# Substitutions in a minibinder against a Nocardioidaceae protein

How can a small helical protein cover a surface where charged, polar and oily groups lie side by side? Burying nonpolar atoms is generally favorable, but taking water away from a charge is costly unless a partner compensates. This is the problem posed by the target, a putative restriction endonuclease domain-containing protein from Nocardioidaceae, at a site spanning a basic helix, strands and acidic loops.

Target sequence: MEPMTTPTLGPGHTRDDYYALPADGLRYELLEGEISVVPSPSFDHQRMSGELHFALRSVCPDGLVVVAAPFDVELELTSVVQPDLIVVGRHVPEQRGLKAPPLLAVEILSPSRRGRDQVRKKRLYERAGVPSYWILDPEVPSLTAWELRDGRYEVVALVSGDEEWMASAPFDVRIVPAELYA

Starting binder, 69 residues: MSKEERNLLRDIEEFKPVFRLLAEKMIRKGKANNKEVYGAVMRFLEHPREFSDDEVNDLIKSTRRVLRQ

In silico complex, binder last:
Amino acid sequence: MEPMTTPTLGPGHTRDDYYALPADGLRYELLEGEISVVPSPSFDHQRMSGELHFALRSVCPDGLVVVAAPFDVELELTSVVQPDLIVVGRHVPEQRGLKAPPLLAVEILSPSRRGRDQVRKKRLYERAGVPSYWILDPEVPSLTAWELRDGRYEVVALVSGDEEWMASAPFDVRIVPAELYA
Amino acid sequence: MSKEERNLLRDIEEFKPVFRLLAEKMIRKGKANNKEVYGAVMRFLEHPREFSDDEVNDLIKSTRRVLRQ
């Protein structure tokens, strides 16, 4: 029997454990000490991710960049995530494991998404001080946007289909969910 | 109750503003007559702790699908 090369899954880990995971072609995340495998994204997930990346990049101001997963973002000692997209300052010192909160984190749902992970991730981004957090669902399609105000997230957009949202954070951009799923 | 359970219950309750806005959209679009979905939204607003995180996610999806119609 081959030695087990599967990473140790489950709770009780820190980011040192996360970074020690083998390079086995799988994607992992660490949420409040729990290491789990991130399922492969669907075609629709990847379509929306690409369209949103283009929409953000097209109007992204000088000094900011849009970065797509995979790229580790350290929310806390026990949580490391790879948001589908982030917006950060152009001169990030880390080549791996972003330590300062991004200006925007985007999560795009996939069919294997778990509700606990969605509810938990909103709190984790809030606690980490991420100023803007967007969650998109390609199946609707929809976008929910949260902005940090006095240390707490407030919902600032709930748009679906052909509804238009004029986002102002992290910068001015027009968002219509149906256009991200063309 | 464990720390993990308290965290989860708190996280679920923080979705009340989302469901208030969804309920308002349902009323505005004439969809509050969908008693199954609207009733579930109102139950969440009254008793959020009776919902699991999967049920919250499913209710958001159901509500938004009704709003698309």

All structures here are modeled, and the binding effects estimated from them have not been tested by experiment. Each round alters the incumbent, the best design so far, and is judged against it.

## Round 1: p.Asp11Leu

What happens when leucine replaces Asp11 in the binder's first helix?

Prediction: The variant is predicted to bind more weakly, so the starting design stays. Asp11 rests against target Arg123 and forms a salt bridge with it. Leucine cannot pair with that charge, a plausible cause, although the variant has no reliable placement to inspect.

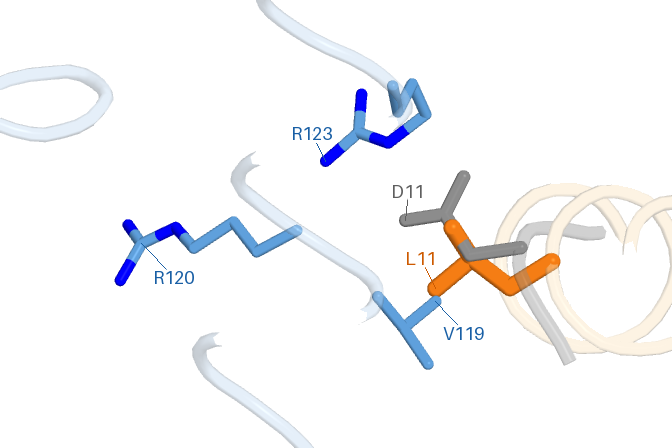
Binder p.Asp11Leu, with the old side chain gray, the new one orange, and target Val119, Arg120 and Arg123 blue. Each close-up shows one of several predicted models, with close polar atoms joined by dashes; the text goes by what most predictions agree on, which may be fewer bonds.

## Round 2: p.Ile12Ala

What follows from shortening the next binder residue, Ile12, to alanine?

Prediction: Predicted binding is weaker, and the substitution is dropped. Ile12 only grazes target Val119, and the variant's position on the target is uncertain, so the contacts do little to explain the result.

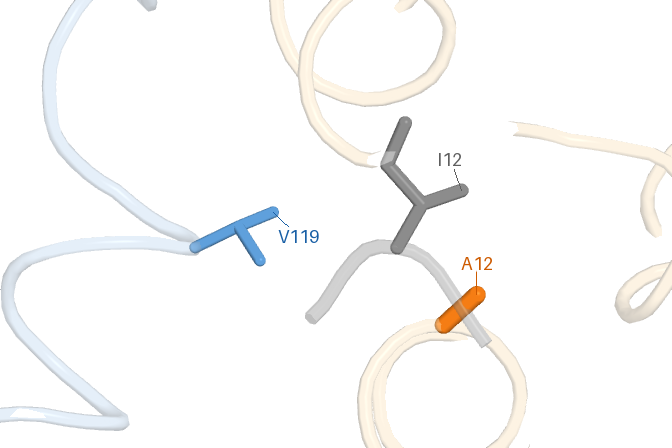
Binder p.Ile12Ala beside target Val119.

## Round 3: p.Asp53Ala

How does alanine compare with Asp53 in the binder's third helix?

Prediction: This design is predicted to bind far more tightly and becomes the incumbent. Both residues lie against target Gly115, Arg116 and Val119, but aspartate forms no salt bridge there. Alanine may spare the cost of burying an unpaired charge, and it also favors helices. Elsewhere, binder Leu8 reaches target Arg116, binder Asp11 meets target Arg120, and binder Lys61 pairs with target Asp137, while some packing against target Leu158 is lost.

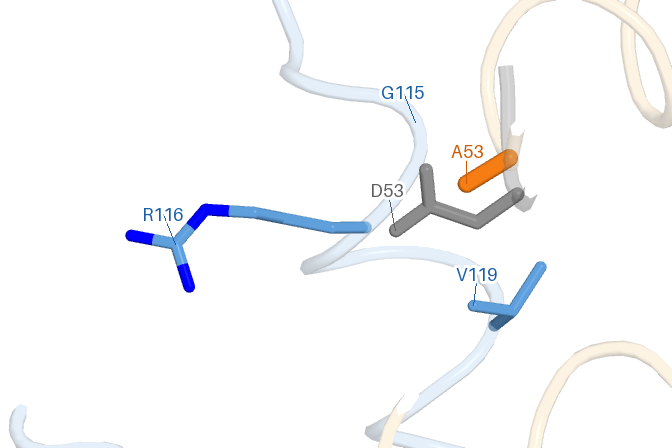
Binder p.Asp53Ala with target Gly115, Arg116 and Val119.

## Round 4: p.Lys25Val

What does valine do in place of Lys25, further along the binder's first helix?

Prediction: It is predicted to weaken binding greatly, and lysine stays. Lys25 hydrogen-bonds to the backbone of target Leu158 and forms a salt bridge with target Glu163. Valine's side chain can do neither, and it meets target Val140 as the binder shifts. Binder Arg10 ends up near the like charge of target Arg152, and binder Leu8 and Asp11 lose packing on the target helix. The lysine probably helps hold the binder in register.

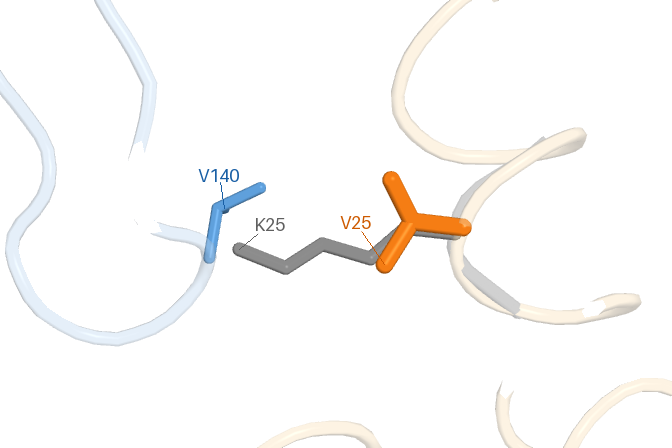
Binder p.Lys25Val near target Val140, with the old binder superimposed on the new pose.

## Round 5: p.Asp11Tyr and p.Lys29His

How does the binder fare with tyrosine at 11 and histidine at 29, both in its first helix?

Prediction: It is a much poorer predicted binder, and neither substitution is kept. The incumbent has salt bridges from Asp11 to target Arg123 and from Lys29 to target Glu163. Neutral tyrosine and mostly neutral histidine are unlikely to replace them, but no dependable complex emerges, and the two effects cannot be separated.

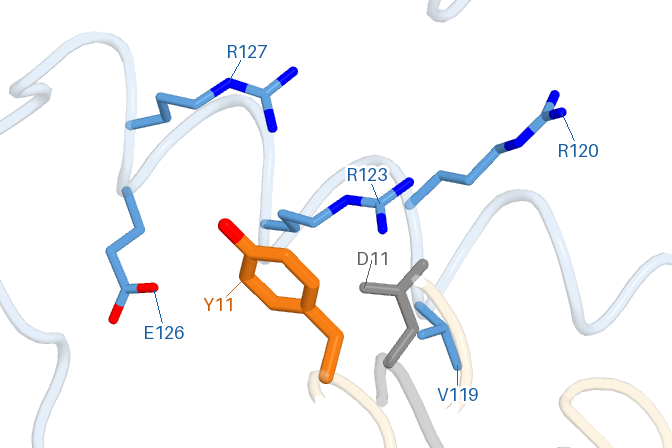
Binder p.Asp11Tyr with target Val119, Arg120, Arg123, Glu126 and Arg127.

## Round 6: p.Arg64Val

What comes of exchanging Arg64, in the binder's third helix, for valine?

Prediction: Predicted binding is about the same, and the incumbent stands. Arg64 hydrogen-bonds to target Ser142, Thr144, Ser160 and the Leu143 backbone, and touches target Val140 and Leu158. Valine keeps only the Val140 contact, while binder Lys25 and Arg68 gain packing on target Leu158 and Ser160, respectively. The hydrogen bonds may do little more than repay the cost of displacing water.

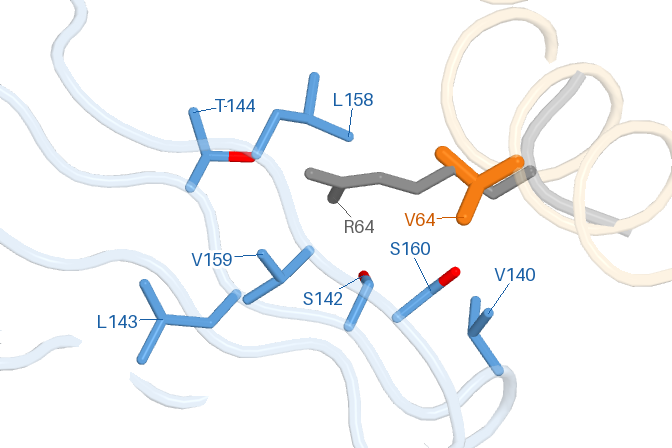
Binder p.Arg64Val among target residues including Val140, Ser142, Thr144 and Ser160.

## Round 7: p.Arg65Tyr

What if the neighboring binder residue, Arg65, becomes tyrosine?

Prediction: The substitution is predicted to be tolerated, with no clear gain, and is not adopted. A salt bridge to target Glu139 gives way to a hydrogen bond with that residue's backbone and packing against target Val140. The trade appears roughly even.

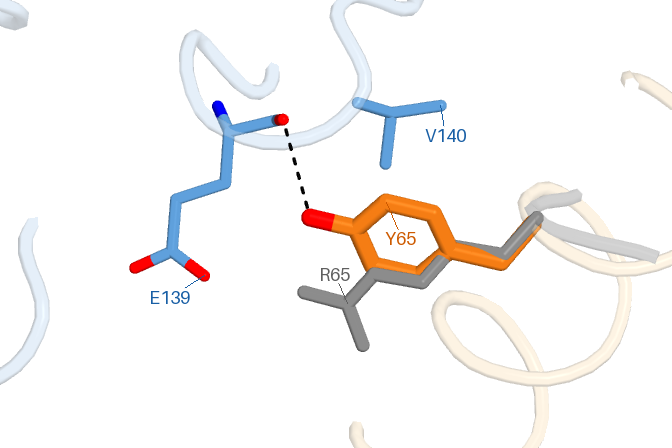
Binder p.Arg65Tyr beside target Glu139 and Val140.

## Round 8: p.Phe15Ile

How does isoleucine compare with Phe15 in the binder's first helix?

Prediction: The change is predicted to be severely damaging, so phenylalanine remains. Its ring nestles among target Val119, Lys122 and Trp146, whereas the variant cannot be placed with confidence. Isoleucine is also hydrophobic, which suggests that the ring's reach and flat shape matter here.

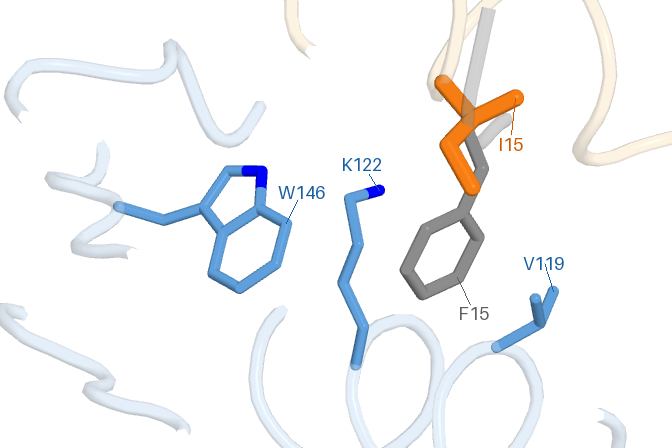
Binder p.Phe15Ile with target Val119, Lys122 and Trp146.

## Round 9: p.Asp11Phe

What does phenylalanine do at binder position 11?

Prediction: Predicted binding is far weaker, and the incumbent is unchanged. Asp11 fits against target Val119, Arg120 and Arg123, pairing with the last. As with leucine and the tyrosine-containing variant, no trustworthy binding arrangement appears. All three remove the negative charge, which this basic patch seems to favor.

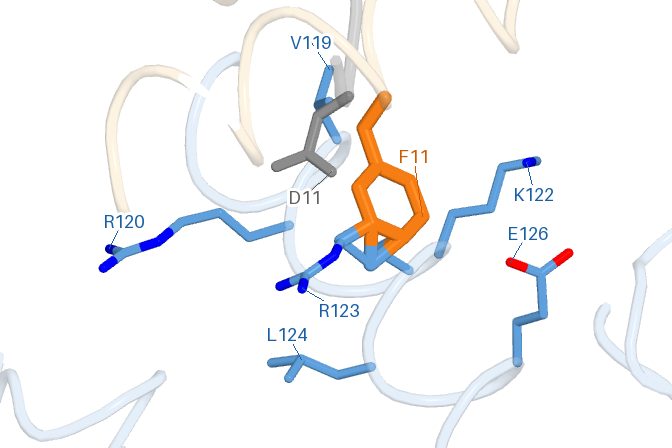
Binder p.Asp11Phe among target residues including Val119, Arg120, Lys122 and Arg123.

## Round 10: p.Ile12Trp

What happens when binder Ile12 grows into tryptophan?

Prediction: The variant is predicted to bind much more weakly and is set aside. Ile12 has no consistent target contact in the incumbent, and the variant's placement is unresolved, so the contacts offer no explanation. Since alanine also fares poorly, isoleucine's size may suit the packing of the binder's own helices.

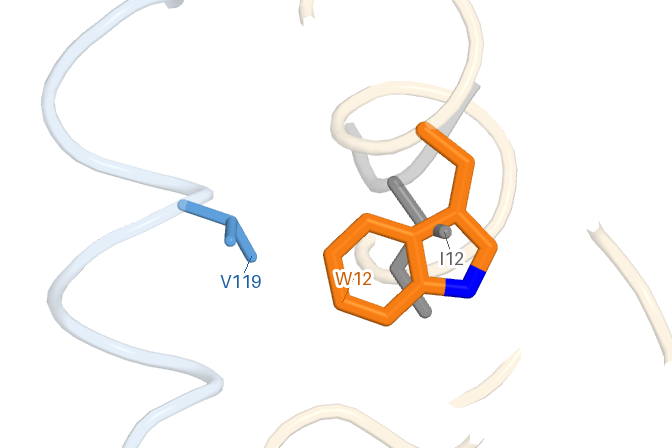
Binder p.Ile12Trp near target Val119, with the variant superimposed on the earlier design's pose.

## Round 11: p.Arg68Ile

What is the effect of isoleucine in place of Arg68, at the end of the binder's third helix?

Prediction: It is predicted to strengthen binding and joins Ala53 in a new incumbent. Arginine hydrogen-bonds to the backbone of target Val140 and touches target Gly161, while isoleucine rests on target Ser160. Binder Lys61 and Arg65 gain contact with target Val140 as binder Arg64 loses it. A compact nonpolar side chain may let this helix end settle better against the target's loops.

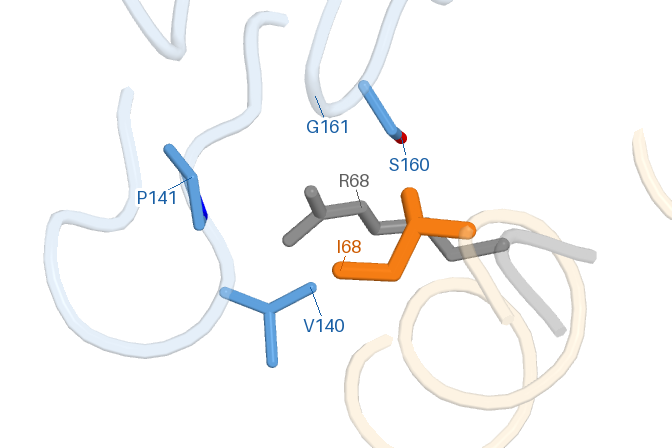
Binder p.Arg68Ile with target Val140, Pro141, Ser160 and Gly161.

## Round 12: p.Leu21Phe and p.Lys29Leu

What do phenylalanine at 21 and leucine at 29 do together in the binder's first helix?

Prediction: They yield a poorer predicted binder and are not carried forward. Leu21 touches target Val155, and phenylalanine extends that contact to target Leu158. Leucine at 29 gives up the salt bridge to target Glu163 and finds no lasting partner. This round alone cannot assign the decline to either substitution.

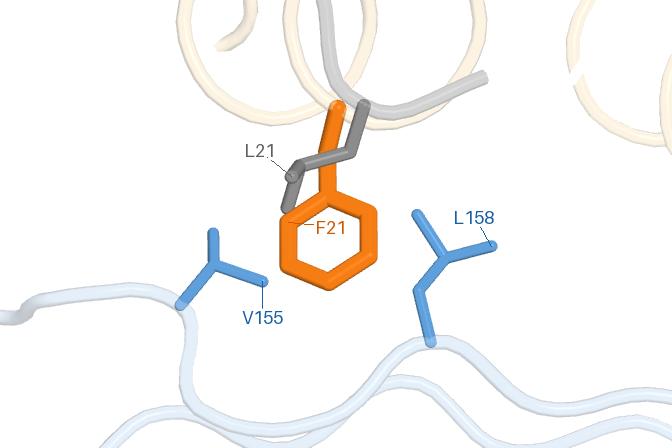
Binder p.Leu21Phe beside target Val155 and Leu158.

## Round 13: p.Leu21Phe

How does the phenylalanine substitution behave alone?

Prediction: It is predicted to weaken binding, so Leu21 stays. The ring again touches target Val155 and Leu158, but binder Lys61 and Arg65 lose contact with target Val140. Extra bulk on the first helix may disturb the seating of the third. Phenylalanine suffices for a decline, leaving the contribution of binder Lys29 unsettled.

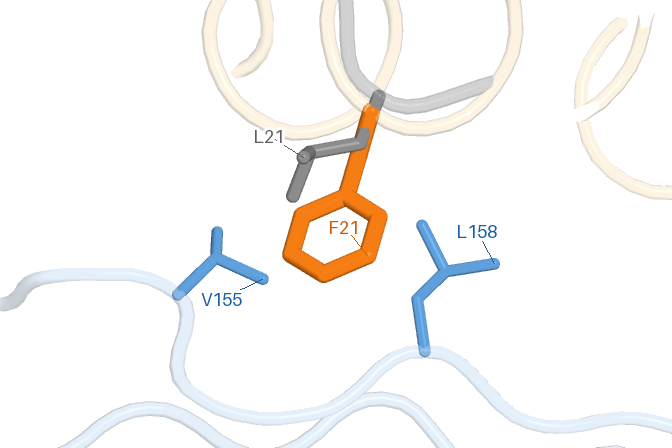
Binder p.Leu21Phe with target Val155 and Leu158.

## Round 14: p.Asn57Met and p.Arg64Phe

What results from methionine at 57 and phenylalanine at 64 in the binder's third helix?

Prediction: The pair is predicted to be advantageous, and both enter the incumbent. Asn57 hydrogen-bonds to target Gln118 and the Gly115 backbone, whereas methionine lies against target Leu109 and Gln118. Phe64 gives up arginine's hydrogen bonds and spreads across target Val140, Ser142, Leu158, Val159 and Ser160. Binder Leu21 also regains contact with target Leu158. Greater nonpolar burial is a plausible cause, but neither substitution can be credited alone.

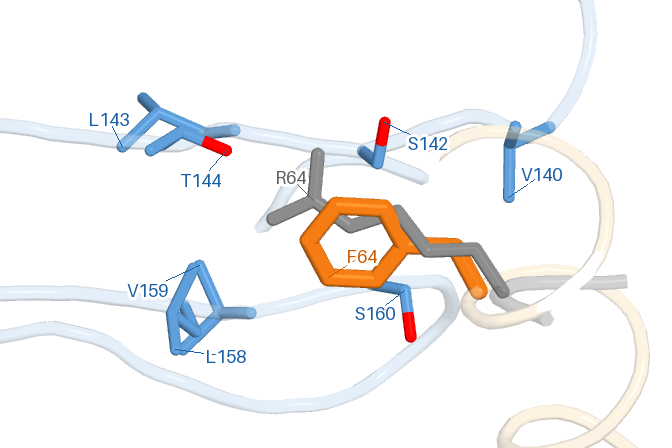
Binder p.Arg64Phe among target residues including Val140, Ser142, Leu158, Val159 and Ser160.

## Round 15: p.Lys25Gly and p.Ala53Met

How does the binder respond to glycine at 25 in its first helix and methionine at 53 in its third?

Prediction: It is predicted to bind more weakly, and the incumbent holds. Glycine loses lysine's links to target Leu158 and Glu163. Methionine touches the same target residues as alanine, and binder Val56 gains contact with target Val119, but binder Leu8 and Asp11 lose packing on that helix. The missing lysine, glycine's flexibility or methionine's bulk could each contribute.

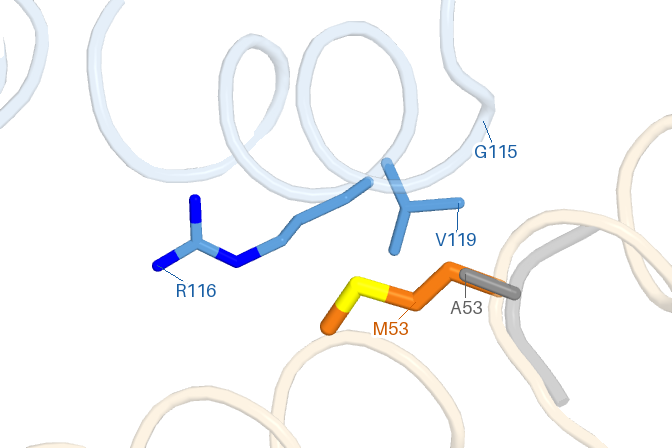
Binder p.Ala53Met with target Gly115, Arg116 and Val119.

## Round 16: p.Asn7Asp

What happens when Asn7, early in the binder's first helix, becomes aspartate?

Prediction: Predicted binding is essentially unchanged, and asparagine is retained. Asn7 only brushes target Arg123, while aspartate lies near the like charge of target Glu32. Water may screen that repulsion at the interface's edge.

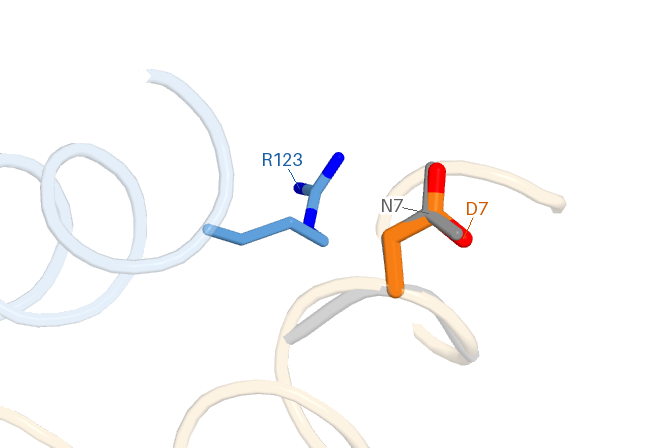
Binder p.Asn7Asp near target Arg123.

## The resulting design

The best design overall comes from round 14 and carries p.Asp53Ala, p.Asn57Met, p.Arg64Phe and p.Arg68Ile. It is predicted to bind far more tightly than the starting design, with a confidently modeled interface.

Final sequence: MSKEERNLLRDIEEFKPVFRLLAEKMIRKGKANNKEVYGAVMRFLEHPREFSADEVMDLIKSTFRVLIQ

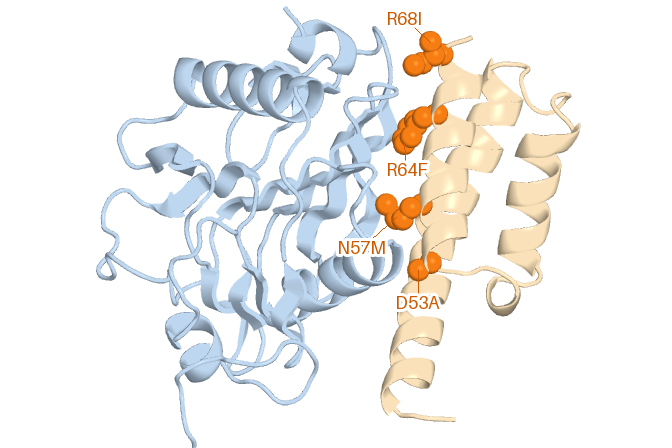
The whole final complex, with the target pale blue, the binder pale orange, and side chains that differ from the start as orange spheres.

## What this target wants from a binder

On the binder's first helix, the predictions favor an aromatic ring flanked by matched charges: Phe15 against target Val119, Lys122 and Trp146, acidic Asp11 at target Arg123, and basic Lys25 reaching target Glu163 and the Leu158 backbone. Medium aliphatic side chains are preferred at binder positions 12 and 21.

On the third helix, they favor small, uncharged Ala53 against the target helix, nonpolar Ile68 at the loops, and the hydrophobic pair Met57 and Phe64. Binder Lys61 and Arg65 complement the target's acidic patch at Asp137 and Glu139, although position 65 also accepts tyrosine.

The predictions argue against hydrophobic replacements for binder Asp11, removing the ring at 15 or the lysine at 25, sharply resizing Ile12, and enlarging Leu21 to phenylalanine. They also disfavor an unpaired acid at binder position 53, even beside a basic helix.